The target is thiamine diphosphokinase from Fusobacteriaceae, the enzyme that converts thiamine into its diphosphate cofactor.

Target sequence: MMTKAFIFLNGDFPDCKDFYSNLNINTEHLFCADGGAKKALELNYIPKEVWGDFDSLDQISLDLLKSNNVTIKKFNKDKDFTDGELLISYVTSLNYDEIYIIGGLGGRIDHMLTNINLIFKYKNIIFIDRSEKLFLVTSNFILKNNLNKRISFIPFSDTIENLTLEGFFYPLKNHTLKRGDSTCLSNIITSEEAFISFSSGKLLGALSLD

The site centers on a helix with aromatic residues along one flank and polar loops beyond its end. The binder is an antibody Fv, numbered sequentially along each chain. All structures and binding outcomes here are computed, and none has been measured.

Starting design: VH: QVQLQESGAELVRPGASVKLSCKASGYTFILYLMNWVKQRPGQGLEWIGNIFPGAGLTNYNQKFKDKATLTVDKSSNTAYIQLSSPTSEDSAVYYCTRQDSFDDYWGQGTTLTVSA VL: DIQLTQSPALMSASPGEKVTMTCSASSSVNRMYWYQQKPRSSPKPWIYLTSNLASGVPARFSGSGSGTSYSLTISSMEAEDAATYYCQQLSLGRWTFGGGTKLELK

The two are predicted to dock like this:
């Protein structure tokens, strides 16, 4: 029923087999950057599409992709946009309900911070690794089936106005959260359905998977 | 401010190829699909197809696969639709539109008239 | 491809009446979009993600539904609401429009 896409970027990939099997990756909807394609092949996934310049992808990987009729796309280099962002923007334009991005967290901090900001540009993308799941918190948002998990709410605007948290160990009602405040770090979900609302602002959710 | 500015009305003879344009402004052109929609007089909306300007990748409605060709000029932020061998059935308003799950922008439409 | 069937094709309503029109999908979809179109104008985004009103849409409009059945409702008809309304789905980068419901002022 819900349509999901999966993107393997070029960053750090969890090495735990259960992580990938628990995502139930449908390879008909798996899109990879160059480094992500190598990881997909190591996991015995044949991706739908691979995007990049392919100067650094080894010949064995290229041959395997071609023998499996994988669509291979090359961007002309664009100084203002990475191959990763171009891939994310394309997949987002196909209107999947959710887009899981693996290999976008960790590694160089500057790349990770750049990637995280894309959540506010491409609102249905979800960055995930072994430790955390990062996503956009919309102005009326419901968290389901995450009882007892740790969650942080991080402002990416000067303020979050009228923030209300229901179903959390540290609830809030009509609170103004300011950028730089740590007030909403390390909360705990205490209900099967937990509710978040606010009237204005840009809010990031960071759900711990530990 | 996002704007999609379409070319002006066209009058063509049957069989004479025609190319309509849609100039985009107010957003990063190469990052978003551009879609084209046809509406015949008194009729509903038909999706023709789309193009991703960052890679020139196209998807077509099968009905229009042999009729329409979608292209872009990245340097001028302009999308094009070319109609081959127009007939009276191609007389319609043609819209360009940029839509995703959250954002939705339409051009003003270009009227194409194919007459004897 | 998913086909969308709108009902009724044509309807009229007096000022103040509640108006409901439907959009049926040939297979289950997760979301529906709605457009308002007046003569000689481009379609205007009206409802997105099934139930969210586009910018500038009056609060008397609402959208609802799930699966194969979706609706647009006007709680109290006003003269400016006379228009043709189209539903749309856009899953996986392939778009389908309904045939439209023409709403006239009685």
């Amino acid at each position: 029923m819900m349509t999901k896409a999966f993107i393997f970027l070029n960053g750090d990939f969890p090495d735990c087999k259960d992580f990938y099997s628990n995502l139930n990756i449908n390879t008909e909807h798996l899109f990879c950057a160059d480094g992500g394609a190598k990881k997909a092949l190591e996991l015995n996934y044949i991706p739908k599409e691979v995007w990049g310049d392919f100067d650094s992808l080894d010949q064995i990987s290229l041959d395997l992709l071609k023998s499996n009729n994988v669509t291979i796309k090359k961007f002309n280099k664009d100084k203002d946009f990475t191959d990763g962002e171009l891939l994310i923007s394309y997949v987002t334009s196909l209107n999947y309900d959710e887009i899981y991005i693996i290999g976008g967290l960790g590694g160089r901090i500057d790349h990770m911070l750049t990637n995280i900001n894309l959540i506010f540009k491409y609102k249905n993308i979800i960055f995930i690794d072994r430790s955390e799941k990062l996503f956009l918190v919309t102005s009326n948002f419901i968290l389901k089936n995450n009882l007892n998990k740790r969650i942080s709410f991080i402002p990416f605007s000067d303020t979050i106005e009228n923030l209300t948290l229901e179903g959390f160990f540290y609830p809030l009602k009509n609170h103004t959260l300011k950028r730089g405040d740590s007030t909403c770090l390390s909360n705990i979900i205490t209900s099967e359905e937990a509710f978040i609302s606010f009237s204005s602002g840009k809010l990031l959710g960071a759900l711990s998977l530990d | 401010q996002v704007q999609l500015q379409e070319s002006g009305a066209e009058l063509v003879r049957p069989g004479a190829s025609v190319k309509l344009s849609c100039k985009a402004s107010g957003y990063t052109f190469i990052l978003y699909l551009m879609n084209w929609v046809k509406q015949r007089p008194g009729q509903g909306l038909e999706w023709i197809g789309n193009i991703f300007p960052g890679a020139g990748l196209t998807n077509y409605n099968q009905k229009f696969k042999d009729k329409a060709t979608l292209t872009v000029d990245k340097s001028s932020n302009t999308a094009y639709i070319q109609l081959s061998s127009p007939t009276s059935e191609d007389s319609a308003v043609y819209y360009c539109t940029r839509q995703d799950s959250f954002d939705d922008y339409w051009g003003q439409g270009t009227t194409l008239t194919v007459s004897a | 491809d998913i086909q969308l069937t709108q009902s009724p094709a044509l309807m009229s309503a007096s000022p103040g009446e509640k108006v409901t029109m439907t959009c049926s999908a040939s297979s289950s979809v997760n979301r529906m979009y709605w457009y308002q179109q007046k003569p000689r104008s481009s379609p205007k985004p009206w409802i997105y993600l099934t139930s969210n009103l586009a910018s500038g849409v009056p609060a008397r409009f609402s959208g609802s539904g799930s699966g194969t059945s979706y609706s647009l409702t006007i709680s109290s008809m006003e003269a400016e609401d006379a228009a043709t309304y189209y539903c749309q789905q856009l899953s996986l980068g392939r778009w389908t429009f309904g045939g439209g419901t023409k709403l006239e002022l009685k």

## Light-chain R31N/L90R/S91L

Once light-chain R31N/L90R/S91L is made, the predicted interaction with the target is strengthened. In CDR-L1, Asn31 replaces a salt bridge to target Asp97 with a hydrogen bond. In CDR-L3, Arg90 still lies against target Asn95 but gives up a backbone hydrogen bond. Leu91 reaches target Met1 and Thr3, whereas serine only grazed the loop at Asn95. The added nonpolar contact may help, but no change can be credited alone. All three are carried forward.

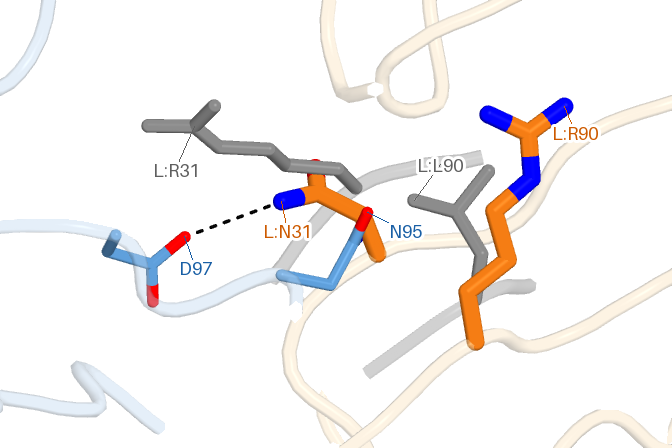
Light-chain L90R and R31N beside target Asn95 and Asp97, with old side chains gray, new ones orange and target residues blue. Only one of the repeated predictions is pictured each time, with dashes for its possible hydrogen bonds; the text counts only contacts that most of the models share.

## Heavy-chain L57E

Heavy-chain L57E helps predicted binding. Leucine at this CDR-H2 position rests on target Trp51, Lys73 and Tyr90. Glutamate gives up the aromatic contacts and forms a salt bridge with Lys73, suggesting that charge pairing is worth more here than hydrophobic cover. Heavy-chain Ser101 also gains a hydrogen bond to target Asn95. This variant becomes the running best.

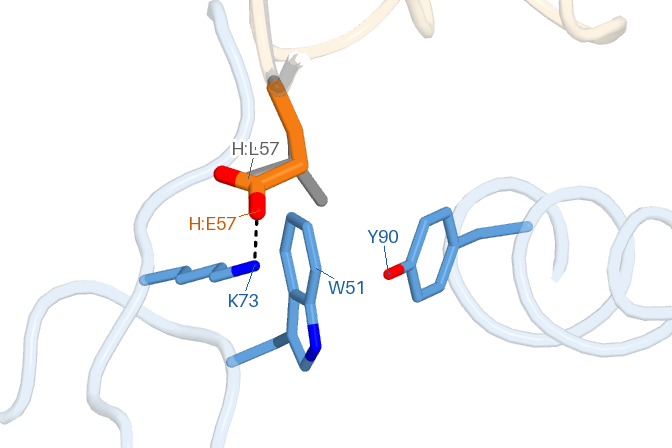
Heavy-chain L57E with target Trp51, Lys73 and Tyr90.

## Heavy-chain L31V/P53G

Heavy-chain L31V/P53G is a large loss for predicted binding, and no reliable pose emerges. In the running best, Leu31 of CDR-H1 contacts target Phe81 and Ser89, and its backbone hydrogen-bonds to Ser89. Pro53 only brushes target Asn76. Valine may be too short, or glycine may loosen a loop that proline stiffens. Neither change is kept.

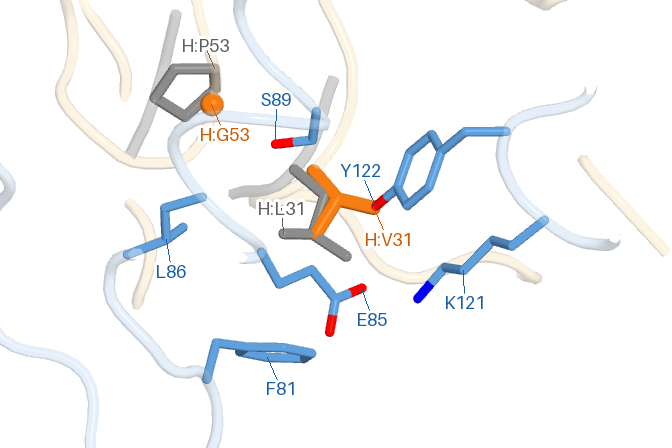
Heavy-chain L31V/P53G laid onto the earlier pose, near target Phe81, Leu86 and Ser89.

## Heavy-chain L33K/G54A

In silico, heavy-chain L33K/G54A should raise affinity for the target. Lys33 retains leucine's contact with target Ser93 and extends to Tyr90, as suits a long side chain able to lie along a ring. Ala54 preserves glycine's backbone hydrogen bond to target Asn76 and may steady CDR-H2. Either could account for the gain, which comes despite some lost CDR-L3 packing. Both are carried forward.

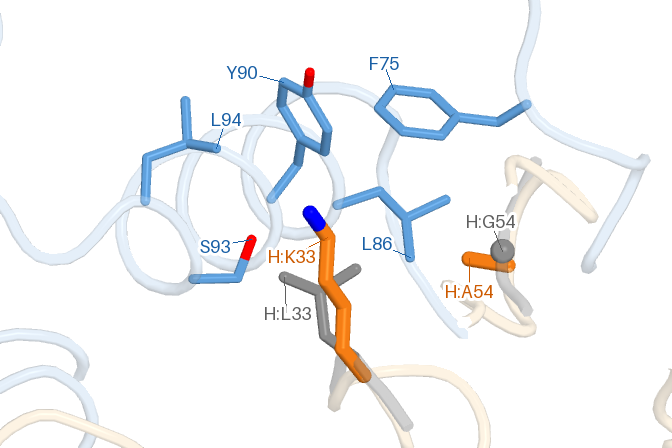
Heavy-chain L33K/G54A with target Phe75, Leu86, Tyr90 and Ser93.

## Heavy-chain A54N, light-chain S28M/G93L

The binder with heavy-chain A54N and light-chain S28M/G93L is predicted to underperform the running best badly, with no convincing placement on the target. Ser28 is marginal, just reaching target Met1, but Ala54 and Gly93 make backbone hydrogen bonds to target Asn76 and Leu94, respectively. Larger side chains could disturb such close approaches, although the cause is not isolated. The variant is dropped.

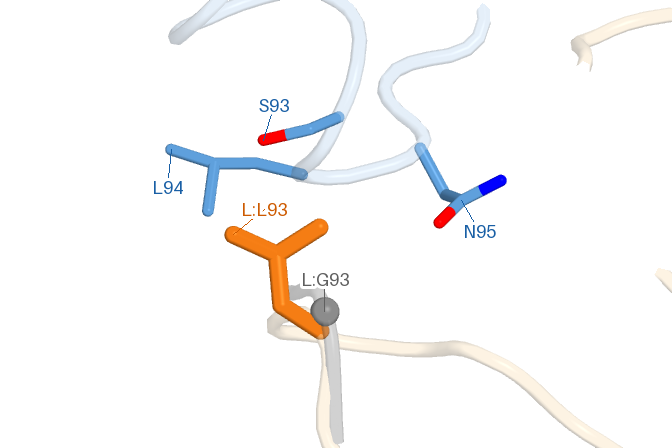
Light-chain G93L laid onto the earlier pose, beside target Ser93, Leu94 and Asn95.

## Heavy-chain I30V

Relative to the running best, heavy-chain I30V is likely neutral for binding. Isoleucine touches target Asp78 and Phe81, while the shorter valine keeps only Phe81. The contact with Asp78 therefore seems dispensable. Ile30 stays.

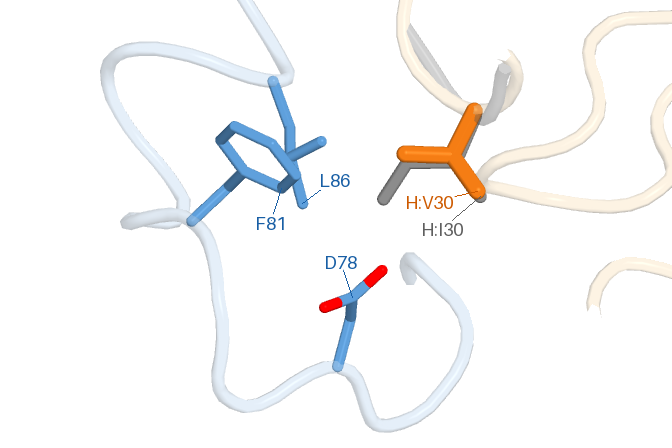
Heavy-chain I30V with target Asp78, Phe81 and Leu86.

## Heavy-chain F52E, light-chain S28K/G93A

Once heavy-chain F52E and light-chain S28K/G93A are made, the modelled interaction is severely undermined, leaving no dependable pose. Phe52 ordinarily sits against target Phe75 and Tyr90, an aromatic setting where burying a carboxylate should be costly. Replacing Gly93 could again disturb the backbone bond to target Leu94, and lysine adds charge near target Met1. Their separate effects are unknown, and none is kept.

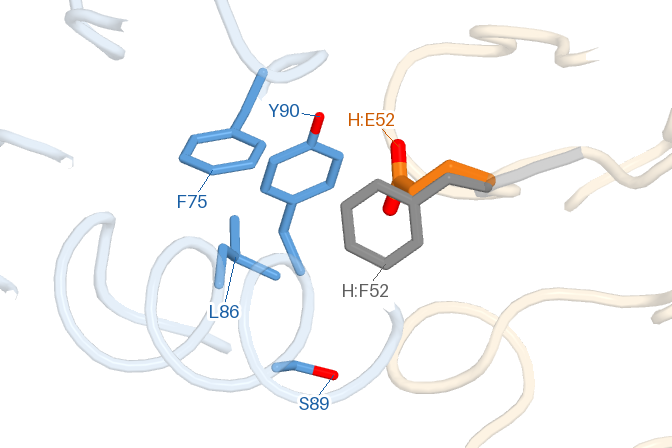
Heavy-chain F52E laid onto the earlier pose, among target Phe75, Leu86, Ser89 and Tyr90.

## Light-chain V29E/R90L

Light-chain V29E/R90L greatly hurts predicted binding, and the complex cannot be placed with confidence. Arg90 had rested on target Asn95, while Val29 scarcely reached Met1. Since the starting design binds in the model with Leu90, suspicion falls more on Glu29, whose charge may disrupt the support for CDR-L1. The running best stands.

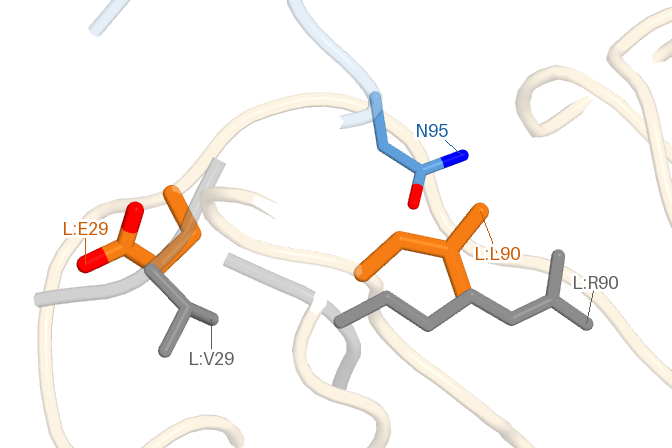
Light-chain R90L and V29E with target Asn95.

## Heavy-chain L31A, light-chain N30K/L92R

Heavy-chain L31A with light-chain N30K/L92R is a major predicted loss for binding, with no trustworthy pose. Alanine removes most of the side chain that meets target Phe81 and Ser89. Lysine replaces Asn30, which hydrogen-bonds to target Thr3, Asp97 and the Asn95 backbone, a network that one amino group is unlikely to reproduce. Arginine puts charge where Leu92 lies on target Tyr96. Any of these could be responsible, and all are discarded.

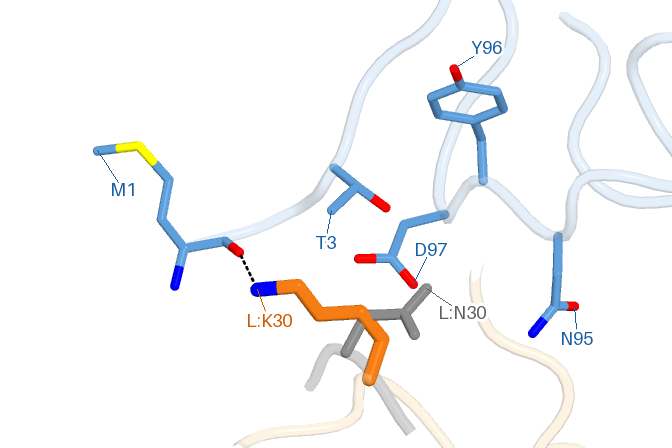
Light-chain N30K with target Met1, Thr3, Asn95, Tyr96 and Asp97.

## Light-chain N31S

In silico, light-chain N31S should lower affinity sharply. Asparagine hydrogen-bonds to target Asp97, whereas serine only skims Asn95. Packing is also lost at heavy-chain Leu31 and Phe102 and at light-chain Asn30, and a new bond from light-chain Tyr33 to target Asn95 does not compensate. Both the original arginine and asparagine engage Asp97, so this position appears to need a donor with enough reach. Asn31 is retained.

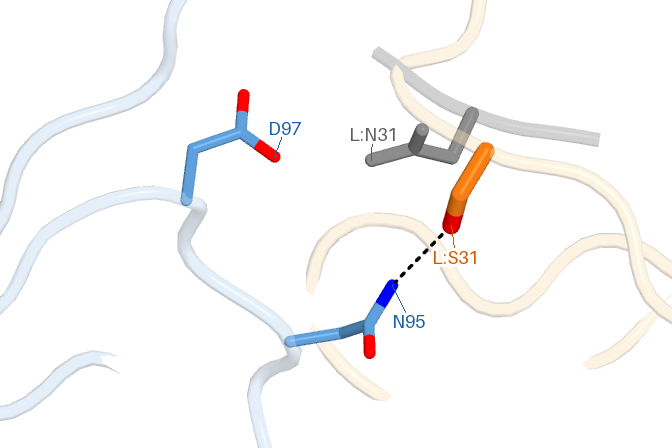
Light-chain N31S with target Asn95 and Asp97.

## Heavy-chain Y32E/F102W, light-chain Y33S

The binder with heavy-chain Y32E/F102W and light-chain Y33S is expected to underperform the running best. Trp102 in CDR-H3 keeps phenylalanine's contact with target Lys123, loses Asn124 and adds a hydrogen bond to the Lys121 backbone. The two tyrosines had only glancing contacts, and their replacements make even less. Light-chain Asn31 also loses its bond to target Asp97, so the rings may support neighboring residues. The variant is set aside.

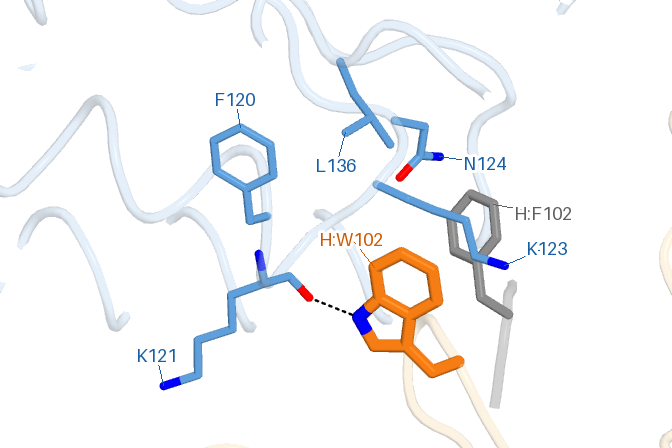
Heavy-chain F102W with target Phe120, Lys121, Lys123 and Asn124.

## Light-chain S28D

Light-chain S28D is likely neutral for binding relative to the running best. Aspartate settles against target Met1, which serine hardly reaches, but extra contact at this edge of the site apparently adds little. Ser28 stays.

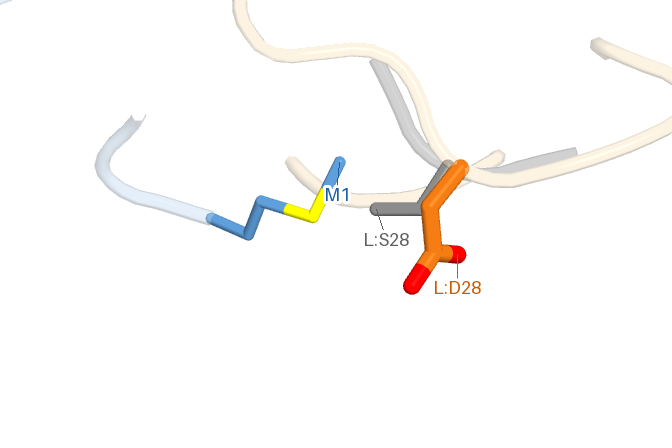
Light-chain S28D beside target Met1.

## Heavy-chain A55I

Once heavy-chain A55I is made, the computed interaction is strengthened. Alanine contacts target Trp51 and Phe75, while isoleucine spans Trp51 and Lys73. Heavy-chain Phe52 trades target Phe75 for Trp51 and Leu86, and heavy-chain Leu31 shifts its packing from Ser89 to Leu86. Fuller hydrophobic packing plausibly outweighs the loss of the backbone bond between heavy-chain Ala54 and target Asn76. The change is carried forward.

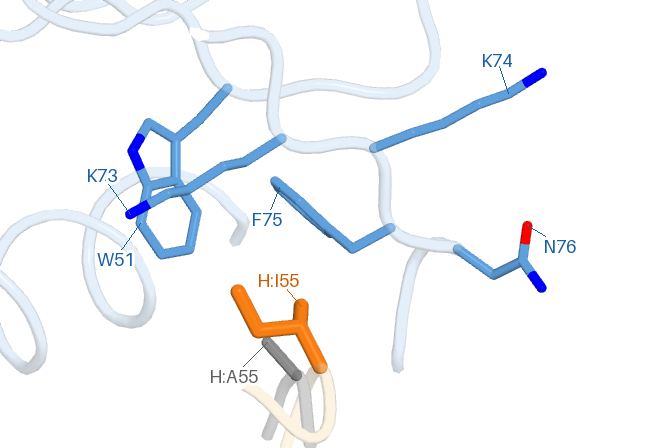
Heavy-chain A55I with target Trp51, Lys73, Phe75 and Asn76.

## Heavy-chain S101D

Heavy-chain S101D hurts predicted binding. Serine in the running best only grazes target Tyr122 and Lys123. Aspartate gains a hydrogen bond to target Asn95, but heavy-chain Thr28 loses contact with target Phe81. The contacts do not clearly explain the decline, though stripping water from a carboxylate without a salt bridge could contribute. Ser101 is retained.

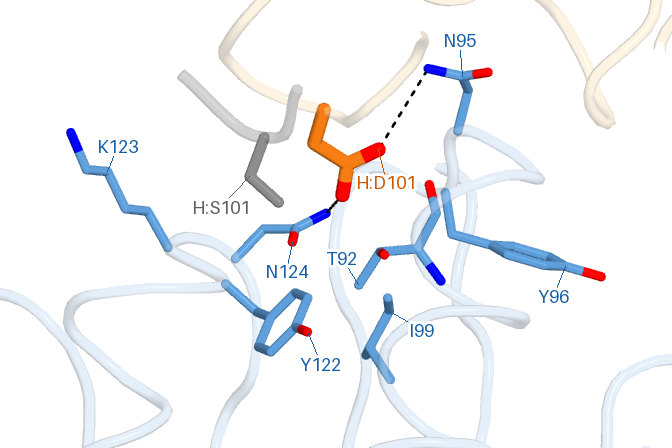
Heavy-chain S101D with target Asn95, Tyr122 and Lys123.

## What the predictions favor

The best design combines heavy-chain L33K/G54A/A55I/L57E with light-chain R31N/L90R/S91L. It is predicted to bind far better than the starting design, with a confidently modelled interface.

Final design: VH: QVQLQESGAELVRPGASVKLSCKASGYTFILYKMNWVKQRPGQGLEWIGNIFPAIGETNYNQKFKDKATLTVDKSSNTAYIQLSSPTSEDSAVYYCTRQDSFDDYWGQGTTLTVSA VL: DIQLTQSPALMSASPGEKVTMTCSASSSVNNMYWYQQKPRSSPKPWIYLTSNLASGVPARFSGSGSGTSYSLTISSMEAEDAATYYCQQRLLGRWTFGGGTKLELK

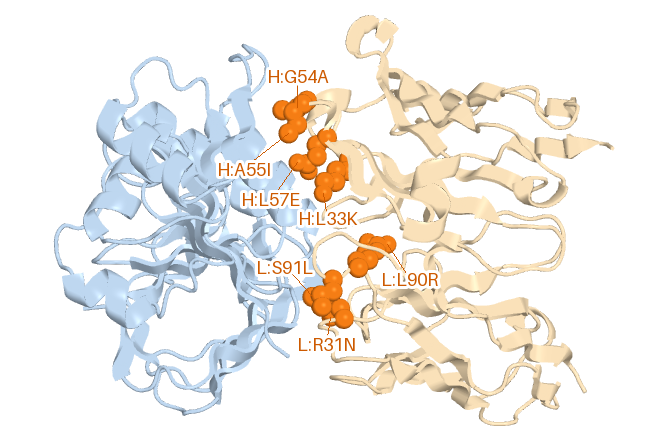
The final complex, with the target pale blue, the binder pale orange and side chains that differ from the start shown as orange spheres.

On the heavy chain, the predictions favor hydrophobic side chains against target Trp51, Phe81, Leu86 and Tyr90. Leu31, Phe52 and Ile55 supply much of this packing, and position 30 accepts isoleucine or valine. Charged residues suit the border: Glu57 pairs with target Lys73 and hydrogen-bonds to Tyr90, while Lys33 lies along Tyr90 and hydrogen-bonds to Ser93.

On the light chain, they favor precise hydrogen bonding. Asn30 and Asn31 both engage target Asp97, and the backbones of Leu92 and Gly93 bond to that of target Leu94. Arg90, Leu91 and Leu92 cover target Asn95, Met1 and Tyr96, respectively.

The clearest changes to avoid are serine at light-chain 31 and aspartate at heavy-chain 101. Combined changes suggest further caution about shrinking heavy-chain Leu31, putting charge at heavy-chain 52 or light-chain 29, replacing light-chain Asn30 or Gly93, and removing the tyrosines at heavy-chain 32 and light-chain 33.